# Reshaping a minibinder for a Lactobacillales phosphoesterase

The starting design is a 69-residue minibinder that meets its target, a phosphoesterase from Lactobacillales, with two strands, nearby loops and a helix. Nothing here has been measured: every structure and outcome comes from a prediction model.

Target sequence: MKIVIVSDNHGQELTLRKIFDHFSGEKVTFVHTGDSEFPYKDGLLSHCVRVTGNCDYDMEYPEFEVFEVEGITFFVTHGHHQYVNAGREYLANMAKEKGASIALYGHTHKLNAETVDGVLCINSGSTNFPRGTYAGTASYAVLEILSKEQICLTYYTTKHEVLDDLVLNYTWSPEGGYTLDS

Starting binder: MESFQIRARDADGREYTAQVYEYKPLDDPSARRYFILPFGPDGRLVSVTDAEFAELLAEADAVSEAREQ

Backbone model:
Amino acid sequence: MKIVIVSDNHGQELTLRKIFDHFSGEKVTFVHTGDSEFPYKDGLLSHCVRVTGNCDYDMEYPEFEVFEVEGITFFVTHGHHQYVNAGREYLANMAKEKGASIALYGHTHKLNAETVDGVLCINSGSTNFPRGTYAGTASYAVLEILSKEQICLTYYTTKHEVLDDLVLNYTWSPEGGYTLDS
Amino acid sequence: MESFQIRARDADGREYTAQVYEYKPLDDPSARRYFILPFGPDGRLVSVTDAEFAELLAEADAVSEAREQ
Repeated sequence: MKIVIVSDNHGQELTLRKIFDHFSGEKVTFVHTGDSEFPYKDGLLSHCVRVTGNCDYDMEYPEFEVFEVEGITFFVTHGHHQYVNAGREYLANMAKEKGASIALYGHTHKLNAETVDGVLCINSGSTNFPRGTYAGTASYAVLEILSKEQICLTYYTTKHEVLDDLVLNYTWSPEGGYTLDS
Repeated sequence: MESFQIRARDADGREYTAQVYEYKPLDDPSARRYFILPFGPDGRLVSVTDAEFAELLAEADAVSEAREQ
């Protein structure tokens, strides 16, 4: 089972359409972590688990979503109210309160994956305006659920190529949550 | 994007509803592609097998074709 994660396109439609087309007909769940800048009823994101960002003004977007796939609970929020520029501790705490072991967020435009207080916090970067270490390359992420205990996070360019060999394997434990393999 | 629902049963006989979104690629508007989200009775996403997913795709295509006629 695959989770395809996109974020922070800021009104850019074409790249999102190409990503969705690339995975069409596959058994996937799509997640948009906010700042789409489309009306909620536009239809482009109707098949996504989707949340509001700080640049979204349509009040029909939810502030967060919780969903379960293959026994794994996910918390999704944009992160603009969780201070994700300063750290992921508040985000991780909110995810735990919802019973999630994985938090999906956006806002910073900086791709990142880190485990904080037993919660794996994933930012897919921006499909349009990347920032930080990988600012030269727009990105999205794919999380492959191999089992409840083993997941693989891969970052892709918007041309569907693995970004900078970012293939990250995680193993779950009761003590640490999902932690990166060597 | 057009949408419809398919009612189905899993291998354990449990009912679920698959929400189907019909997608037409920009470069081939005669093509039909689908995004399928299976929901349990509580409205939460559920898992389906690869065989169940393949059957949903085939049924989605049949429903889509019938709606065009």

On the binder's second strand, Tyr21 rests against the target's Ser46 and His47, while Tyr23 reaches Arg17 and Asp21 on a target helix. On the third strand, Phe35 nestles among the target's Phe20, Ser24, Phe30 and His47. A binder loop carrying Leu45, Ser47 and Val48 runs past the target's Phe67, Glu70 and Lys27. From the binder's helix, Asp50 forms a salt bridge with Lys27, and Phe53 lies over the target's Gly25, Glu26 and Lys27.

Each step makes one or more substitutions in the template, meaning the best design so far, and is compared with it.

## Step 1: Y21F/F35Y/V46I

Y21F/F35Y/V46I is predicted to improve affinity for the target. Binder position 21 gives up its hydroxyl and its hydrogen bond to the backbone of target Ser46, but the ring stays against Ser46 and His47. Position 35 gains a hydroxyl and keeps its neighbours, and loop position 46 makes no lasting contact as either valine or isoleucine.

Nearby, binder Tyr23 trades a hydrogen bond to the Arg17 backbone for bonds to the target's Asp21 and Ser24, and binder Tyr34 loses its backbone bond to Gly25. This step cannot assign credit to any one substitution. All three enter the template.

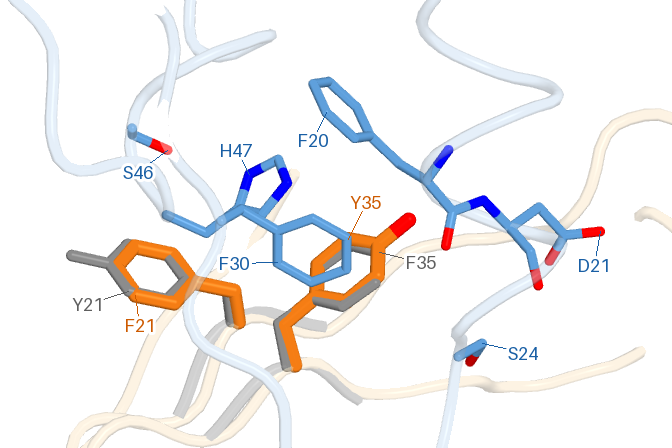
F35Y and Y21F near target Phe20, Phe30, Ser46 and His47, with old side chains in gray, new ones in orange and target residues in blue. Throughout, dashed lines are the polar contacts of just the one model drawn; some don't hold up in repeat predictions, and the text doesn't count them.

## Step 2: R33F

In silico, R33F should lower affinity sharply. In the template, Arg33 on the binder's third strand forms a salt bridge with target Asp21 and leans on Ser24. Phenylalanine keeps the Ser24 contact but has no charge to offer the aspartate, and binder Tyr23 also loses its hydrogen bond to Ser24. A nonpolar ring seems a poor fit for this polar patch, and Arg33 stays.

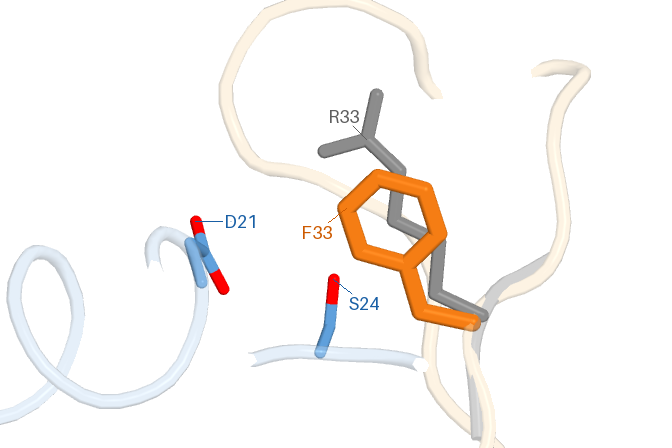
R33F beside target Asp21 and Ser24.

## Step 3: R33M

With R33M in place, the binder appears to fall far short of the template. Methionine is long and flexible like arginine, but cannot pair with target Asp21. The model finds no reliable placement for this variant, so there are no new contacts to read. Length alone does not seem to be enough here.

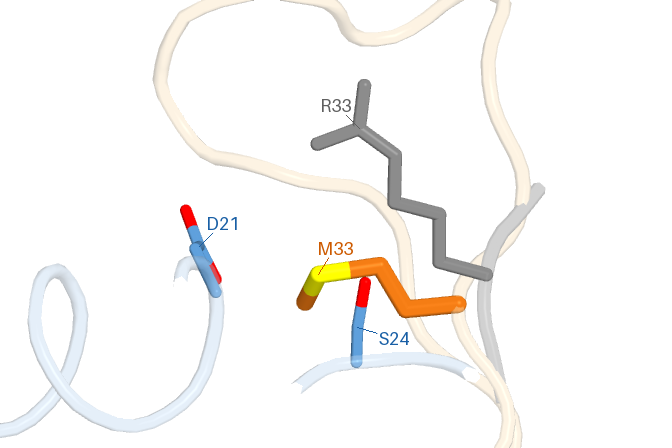
R33M with target Asp21 and Ser24.

## Step 4: D50E

The model says D50E greatly weakens the interface. Asp50, in the binder's helix, forms the salt bridge with target Lys27. Glutamate keeps the charge and adds just one methylene group, yet the binding arrangement becomes uncertain. The bridge may depend on aspartate's shorter reach, although there is no dependable structure to confirm that. The template keeps Asp50.

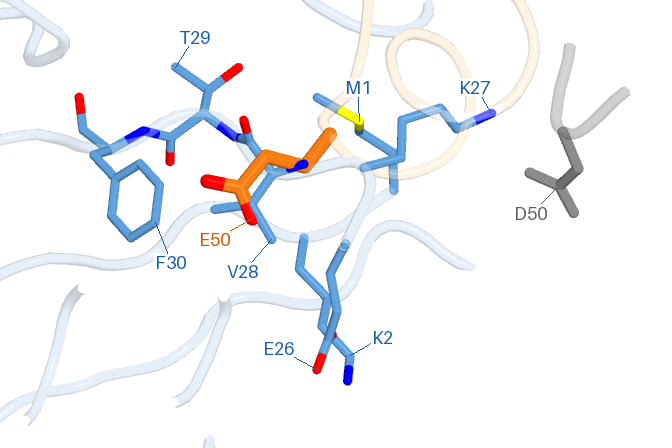
D50E laid onto the template's pose, near target Glu26, Lys27 and Val28.

## Step 5: R33S

The prediction for R33S is weaker affinity. Serine loses the salt bridge to target Asp21 and only grazes Ser24. The binder's neighbouring loop compensates in part: Lys24 and Leu26 gain backbone hydrogen bonds to the target's Arg17 and Asp21, and binder Asp27 no longer sits near the like-charged Asp21. However, Tyr23 loses its bond to Asp21, and the rearrangement apparently does not make up for the missing arginine.

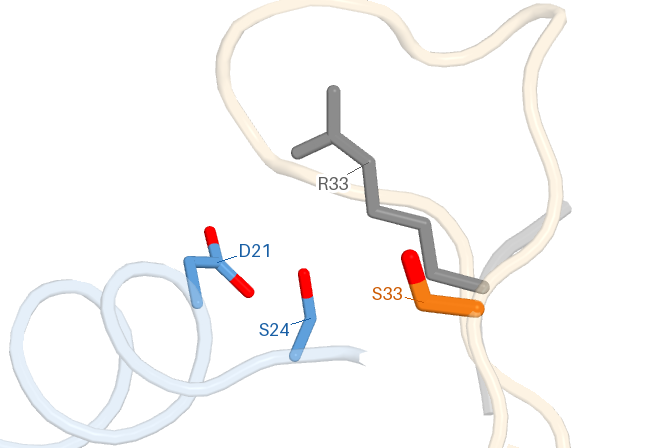
R33S next to target Asp21 and Ser24.

## Step 6: K24E

In silico, K24E should reduce affinity. Lys24 sits in a binder loop and just brushes target Arg17. A glutamate might be expected to attract that arginine, but it stays equally peripheral, and the only new contact is between binder Leu26 and target Leu14. The contacts do not explain the drop. Lys24 is retained.

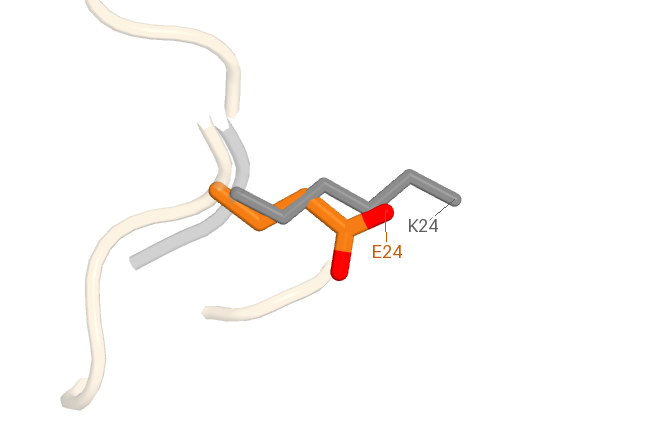
K24E, with no target residue close enough to be shown.

## Step 7: L26A/R33Q/R44K

Carrying L26A/R33Q/R44K, the binder is predicted to underperform the template. In the binder's loops, Ala26 loses leucine's contact with target Arg17, and Lys44 loses arginine's faint contact with Glu68. Gln33 still reaches the target's Asp21 and Ser24, but offers a neutral hydrogen bond in place of the salt bridge.

Binder Tyr23 shifts toward Arg17 and loses its bonds to Asp21 and Ser24, while Tyr34 regains its backbone bond to Gly25. The cost cannot be divided among the three substitutions, and none is kept.

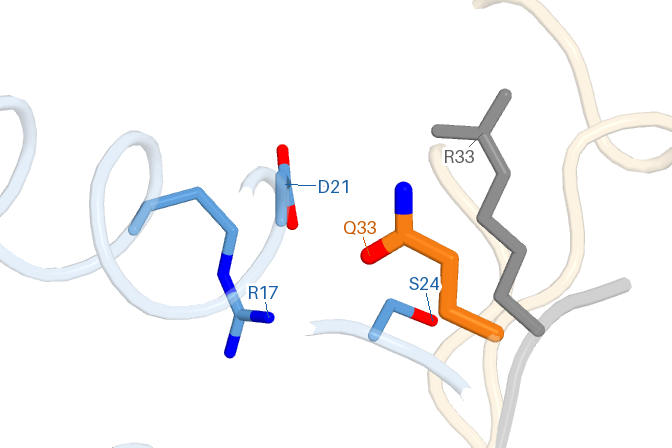
R33Q near target Arg17, Asp21 and Ser24.

## Step 8: F21Y/Y35F/S47E

According to the model, F21Y/Y35F/S47E weakens the interface severely. Two of these substitutions restore the starting aromatics on the binder's strands. The third replaces loop residue Ser47, which hydrogen-bonds to the backbone of target Glu70, with a longer, acidic side chain. Placing one glutamate near another could be repulsive, but the variant has no trustworthy pose and the reversions may contribute too. The template is unchanged.

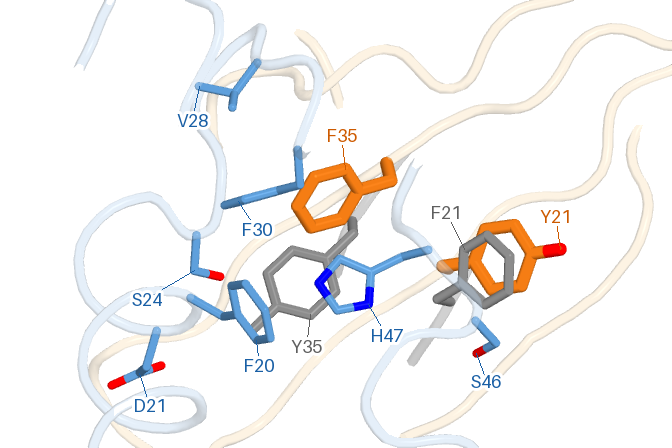
Y35F and F21Y laid onto the template's pose, among target Phe20, Phe30, Ser46 and His47.

## Step 9: L45V

L45V is expected to improve affinity. Leu45, in a binder loop, lies against target Phe67, whereas the shorter valine settles against Val49. Binder Ser47 gains contacts with the target's Met1 and Val69, while Tyr23 loses its packing against Asp21 and Leu57 leaves Gly25.

A compact, branched side chain may let the loop sit closer to these hydrophobic target strands. Val45 joins the template.

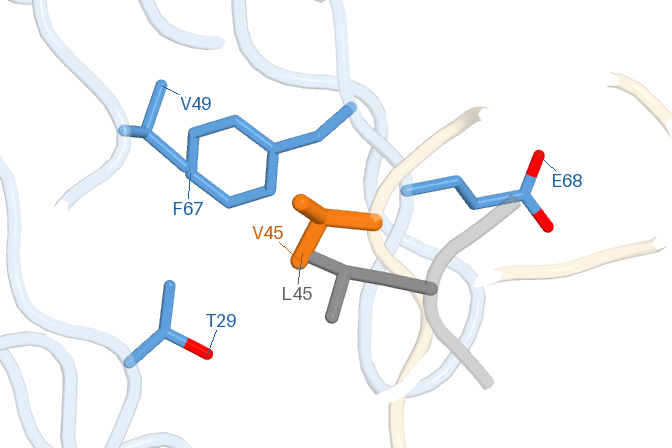
L45V with target Thr29, Val49, Phe67 and Glu68.

## Step 10: R33F

In silico, R33F should lower affinity in this newer template too, though the drop is less steep than in step 2. Binder Arg33 now only skims the target's Asp21 and Ser24. Phenylalanine rests on Ser24, but binder Ser47 loses its contact with Met1 and Phe53 loses Gly25.

With no salt bridge to break this time, that bond cannot be the whole reason arginine is preferred. Its charge may still help from a distance.

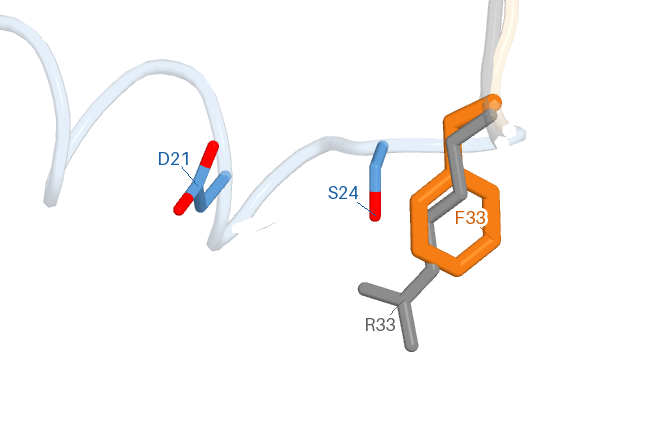
R33F in the Val45 template, beside target Asp21 and Ser24.

## Step 11: F21Y/L26G/S47E

With F21Y/L26G/S47E, the predicted binding falls far below the template's. Binder Leu26 by now lies along the target's Arg17, Lys18 and Asp21, with a backbone hydrogen bond to Asp21. Glycine removes its side chain and probably loosens the loop. Glu47 brings bulk and charge to where serine fits against the target's Met1 and Val69, and Tyr21 restores a hydroxyl beside Ser46.

The model cannot place this variant with confidence. It shares F21Y and S47E with step 8, but neither step separates their effects.

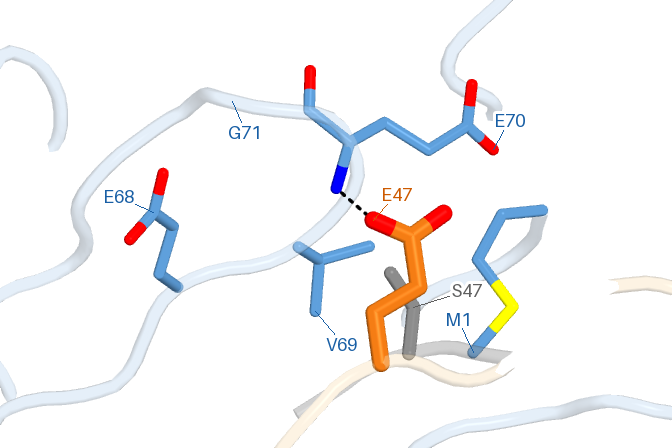
S47E near target Met1, Val69 and Glu70.

## Step 12: R33N

The model has R33N weakening the interface considerably. Asparagine hydrogen-bonds to both Asp21 and Ser24 of the target, where arginine was making only slight contact. But binder Tyr23 loses its bond and its packing with Ser24, and Ser47 loses target Met1. The binder's own Met1 picks up a contact with target Gly43.

The new bonds may come at the expense of Tyr23, a reminder to look at the neighbours of any substitution. Arg33 stays.

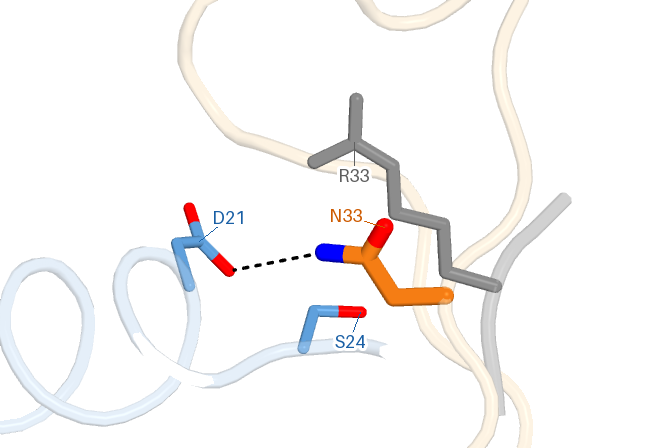
R33N with target Asp21 and Ser24.

## Step 13: F21K

F21K is predicted to cause a large loss of affinity. Binder Phe21 rests against the target's Ser46 and His47. Lysine hydrogen-bonds to His47 and to the backbones of Gly43 and Leu44, and still lies against His47, but gives up Ser46. Elsewhere, binder Tyr23 regains contact with Asp21 and Ser47 loses Met1.

Burying a charged group means stripping away its water, so a flat, nonpolar ring may serve better here despite making no hydrogen bonds.

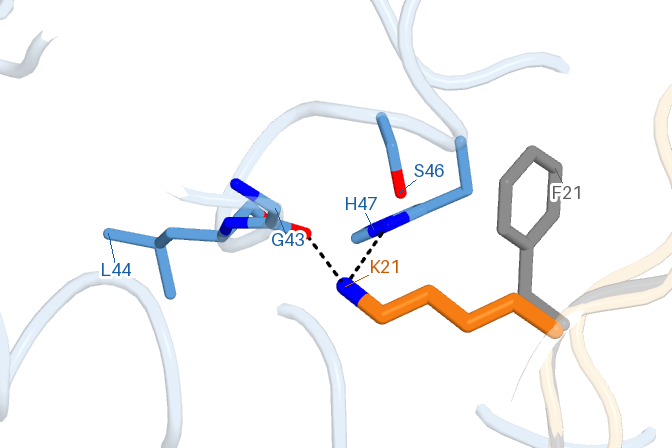
F21K among target Gly43, Leu44, Ser46 and His47.

## Step 14: L26H/V48P/F53E

In silico, L26H/V48P/F53E should lower affinity drastically. His26 puts a polar ring where leucine lies along the target helix. Pro48 has no backbone NH and restricts the loop where valine's backbone bonds to target Lys27. Glu53 replaces the helix phenylalanine covering the target's Gly25, Glu26 and Lys27 with a negative charge.

Any of these could be disruptive, and no credible pose emerges to tell them apart. None is carried forward.

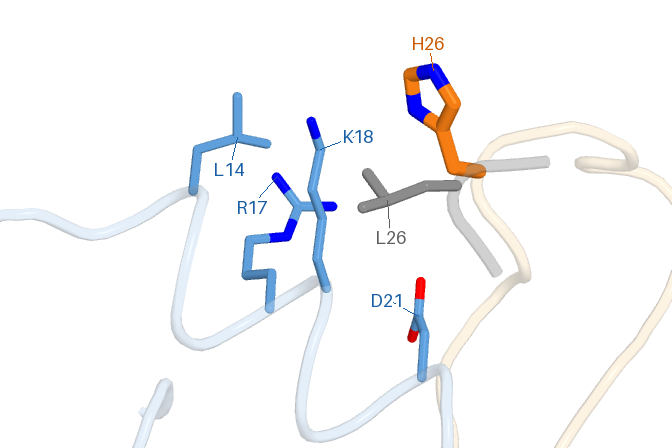
L26H laid onto the template's pose, near target Leu14, Arg17, Lys18 and Asp21.

## Step 15: L26K

With L26K alone, the binder appears to trail the template by a wide margin in the model. Lysine holds none of leucine's contacts with the target's Arg17, Lys18 and Asp21, including the backbone hydrogen bond. Binder Tyr23 gains contact with Asp21 and Tyr34 bonds to the Gly25 backbone, evidently without making up the loss.

Leucine can lie against the hydrocarbon stems of Arg17 and Lys18, while lysine is probably repelled by their charged tips. Leu26 remains.

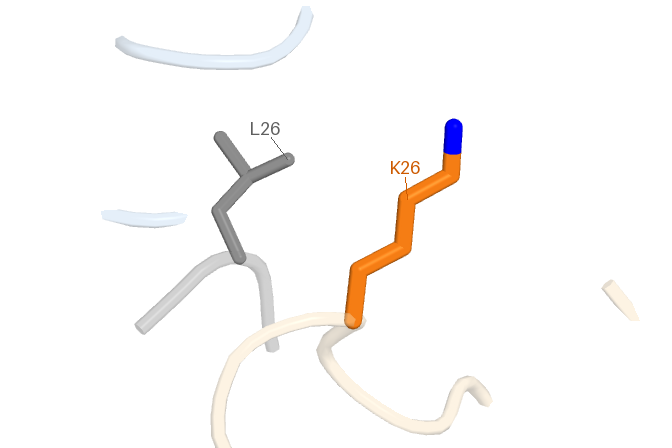
L26K, with the old binder laid onto the new pose and no target residue near enough to draw.

## Step 16: F21Y

The model says F21Y weakens the interface. Tyrosine keeps the contacts with the target's Ser46 and His47 and restores the hydrogen bond to the Ser46 backbone, and binder Tyr23 gains contact with Asp21.

This isolates one substitution from step 1 and supports phenylalanine at this position. As with lysine, the hydrogen bonding may not repay the cost of taking a polar group out of water.

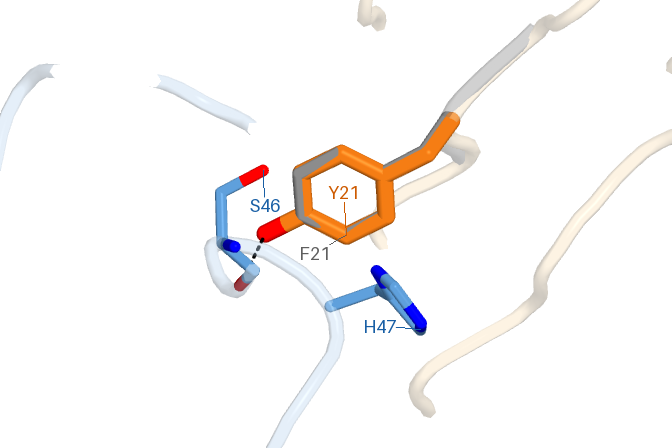
F21Y against target Ser46 and His47.

## Step 17: E22P

E22P is predicted to improve affinity. Position 22 lies on the binder's second strand, and neither glutamate nor proline makes lasting contact with the target, so the contacts offer no explanation. Proline may steady the backbone between Phe21 and Tyr23, or removing a negative charge may help. Pro22 enters the template.

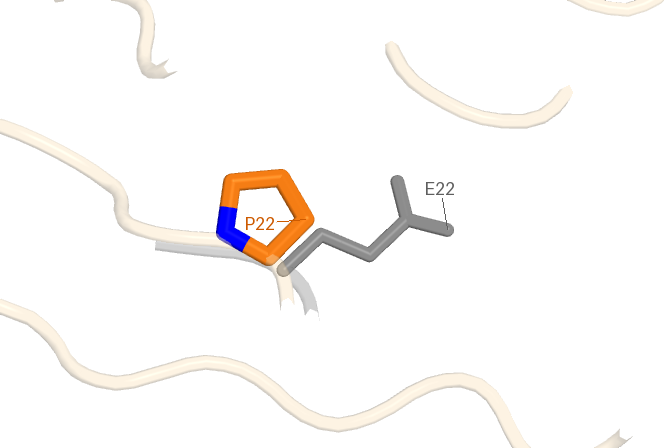
E22P, with no target residue within drawing range.

## Step 18: V45K

In silico, V45K should lower affinity steeply. In the current template, binder Val45 nestles against the target's Val49 and Phe67 and makes a backbone-to-backbone hydrogen bond with Glu68. Lysine loses all of this and turns to Thr29, where it forms a hydrogen bond.

Binder Arg44 and Ser47 also lose their contacts with the target's Val66 and Met1, while Arg33 gains one with Ser24. A long, charged side chain seems to unseat the loop from its hydrophobic patch. Val45 stays.

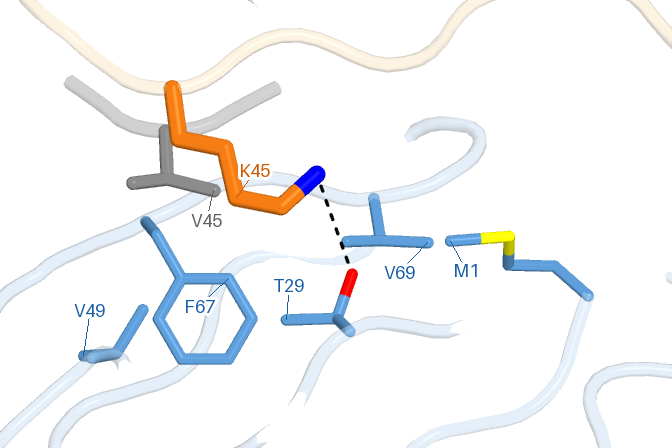
V45K near target Thr29, Val49 and Phe67.

## The final design

The best design is the template from step 17, which differs from the start by Y21F/E22P/F35Y/L45V/V46I. It is predicted to bind far better than the starting design, and the model is confident in its interface.

Final binder: MESFQIRARDADGREYTAQVFPYKPLDDPSARRYYILPFGPDGRVISVTDAEFAELLAEADAVSEAREQ

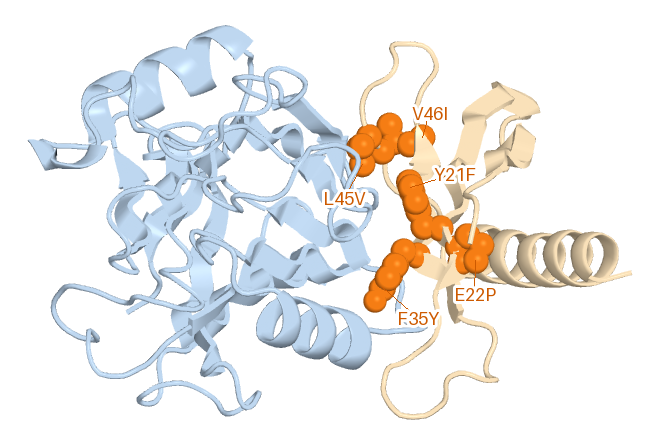
The final complex, with the target in pale blue, the binder in pale orange and the side chains that differ from the start as orange spheres.

## What this target wants from a binder

The predictions favor nonpolar side chains at three binder positions: phenylalanine at 21 against the target's Ser46 and His47, leucine at 26 along Arg17 and Asp21, and a compact valine at 45 against Val49 and Phe67. Lysine is strongly disfavored at all three, even where it adds hydrogen bonds, and tyrosine does worse than phenylalanine at 21.

Among the charged positions, the model prefers aspartate to glutamate at 50, opposite target Lys27, and lysine to glutamate at 24. It also prefers arginine at 33 to every replacement tried, although Arg33 is not a steady contact in the final design. Proline is favored at 22, away from direct contact.

The rest of the modelled interface is worth preserving, though these positions were never tested singly. Binder Tyr35 bonds to the backbone of target Phe20 and lies against Phe20, Phe30 and His47. Tyr23 bonds to Ser24, Leu37 meets His47, Arg44 meets Val66, and Phe53 covers Glu26 and Lys27. Binder Ser47 and Val48 hold the loop through hydrogen bonds to Glu70 and Lys27, and both variants with glutamate at 47 fared very poorly. Overall, the predictions favor close nonpolar fit and an undisturbed loop over extra hydrogen bonds from polar side chains.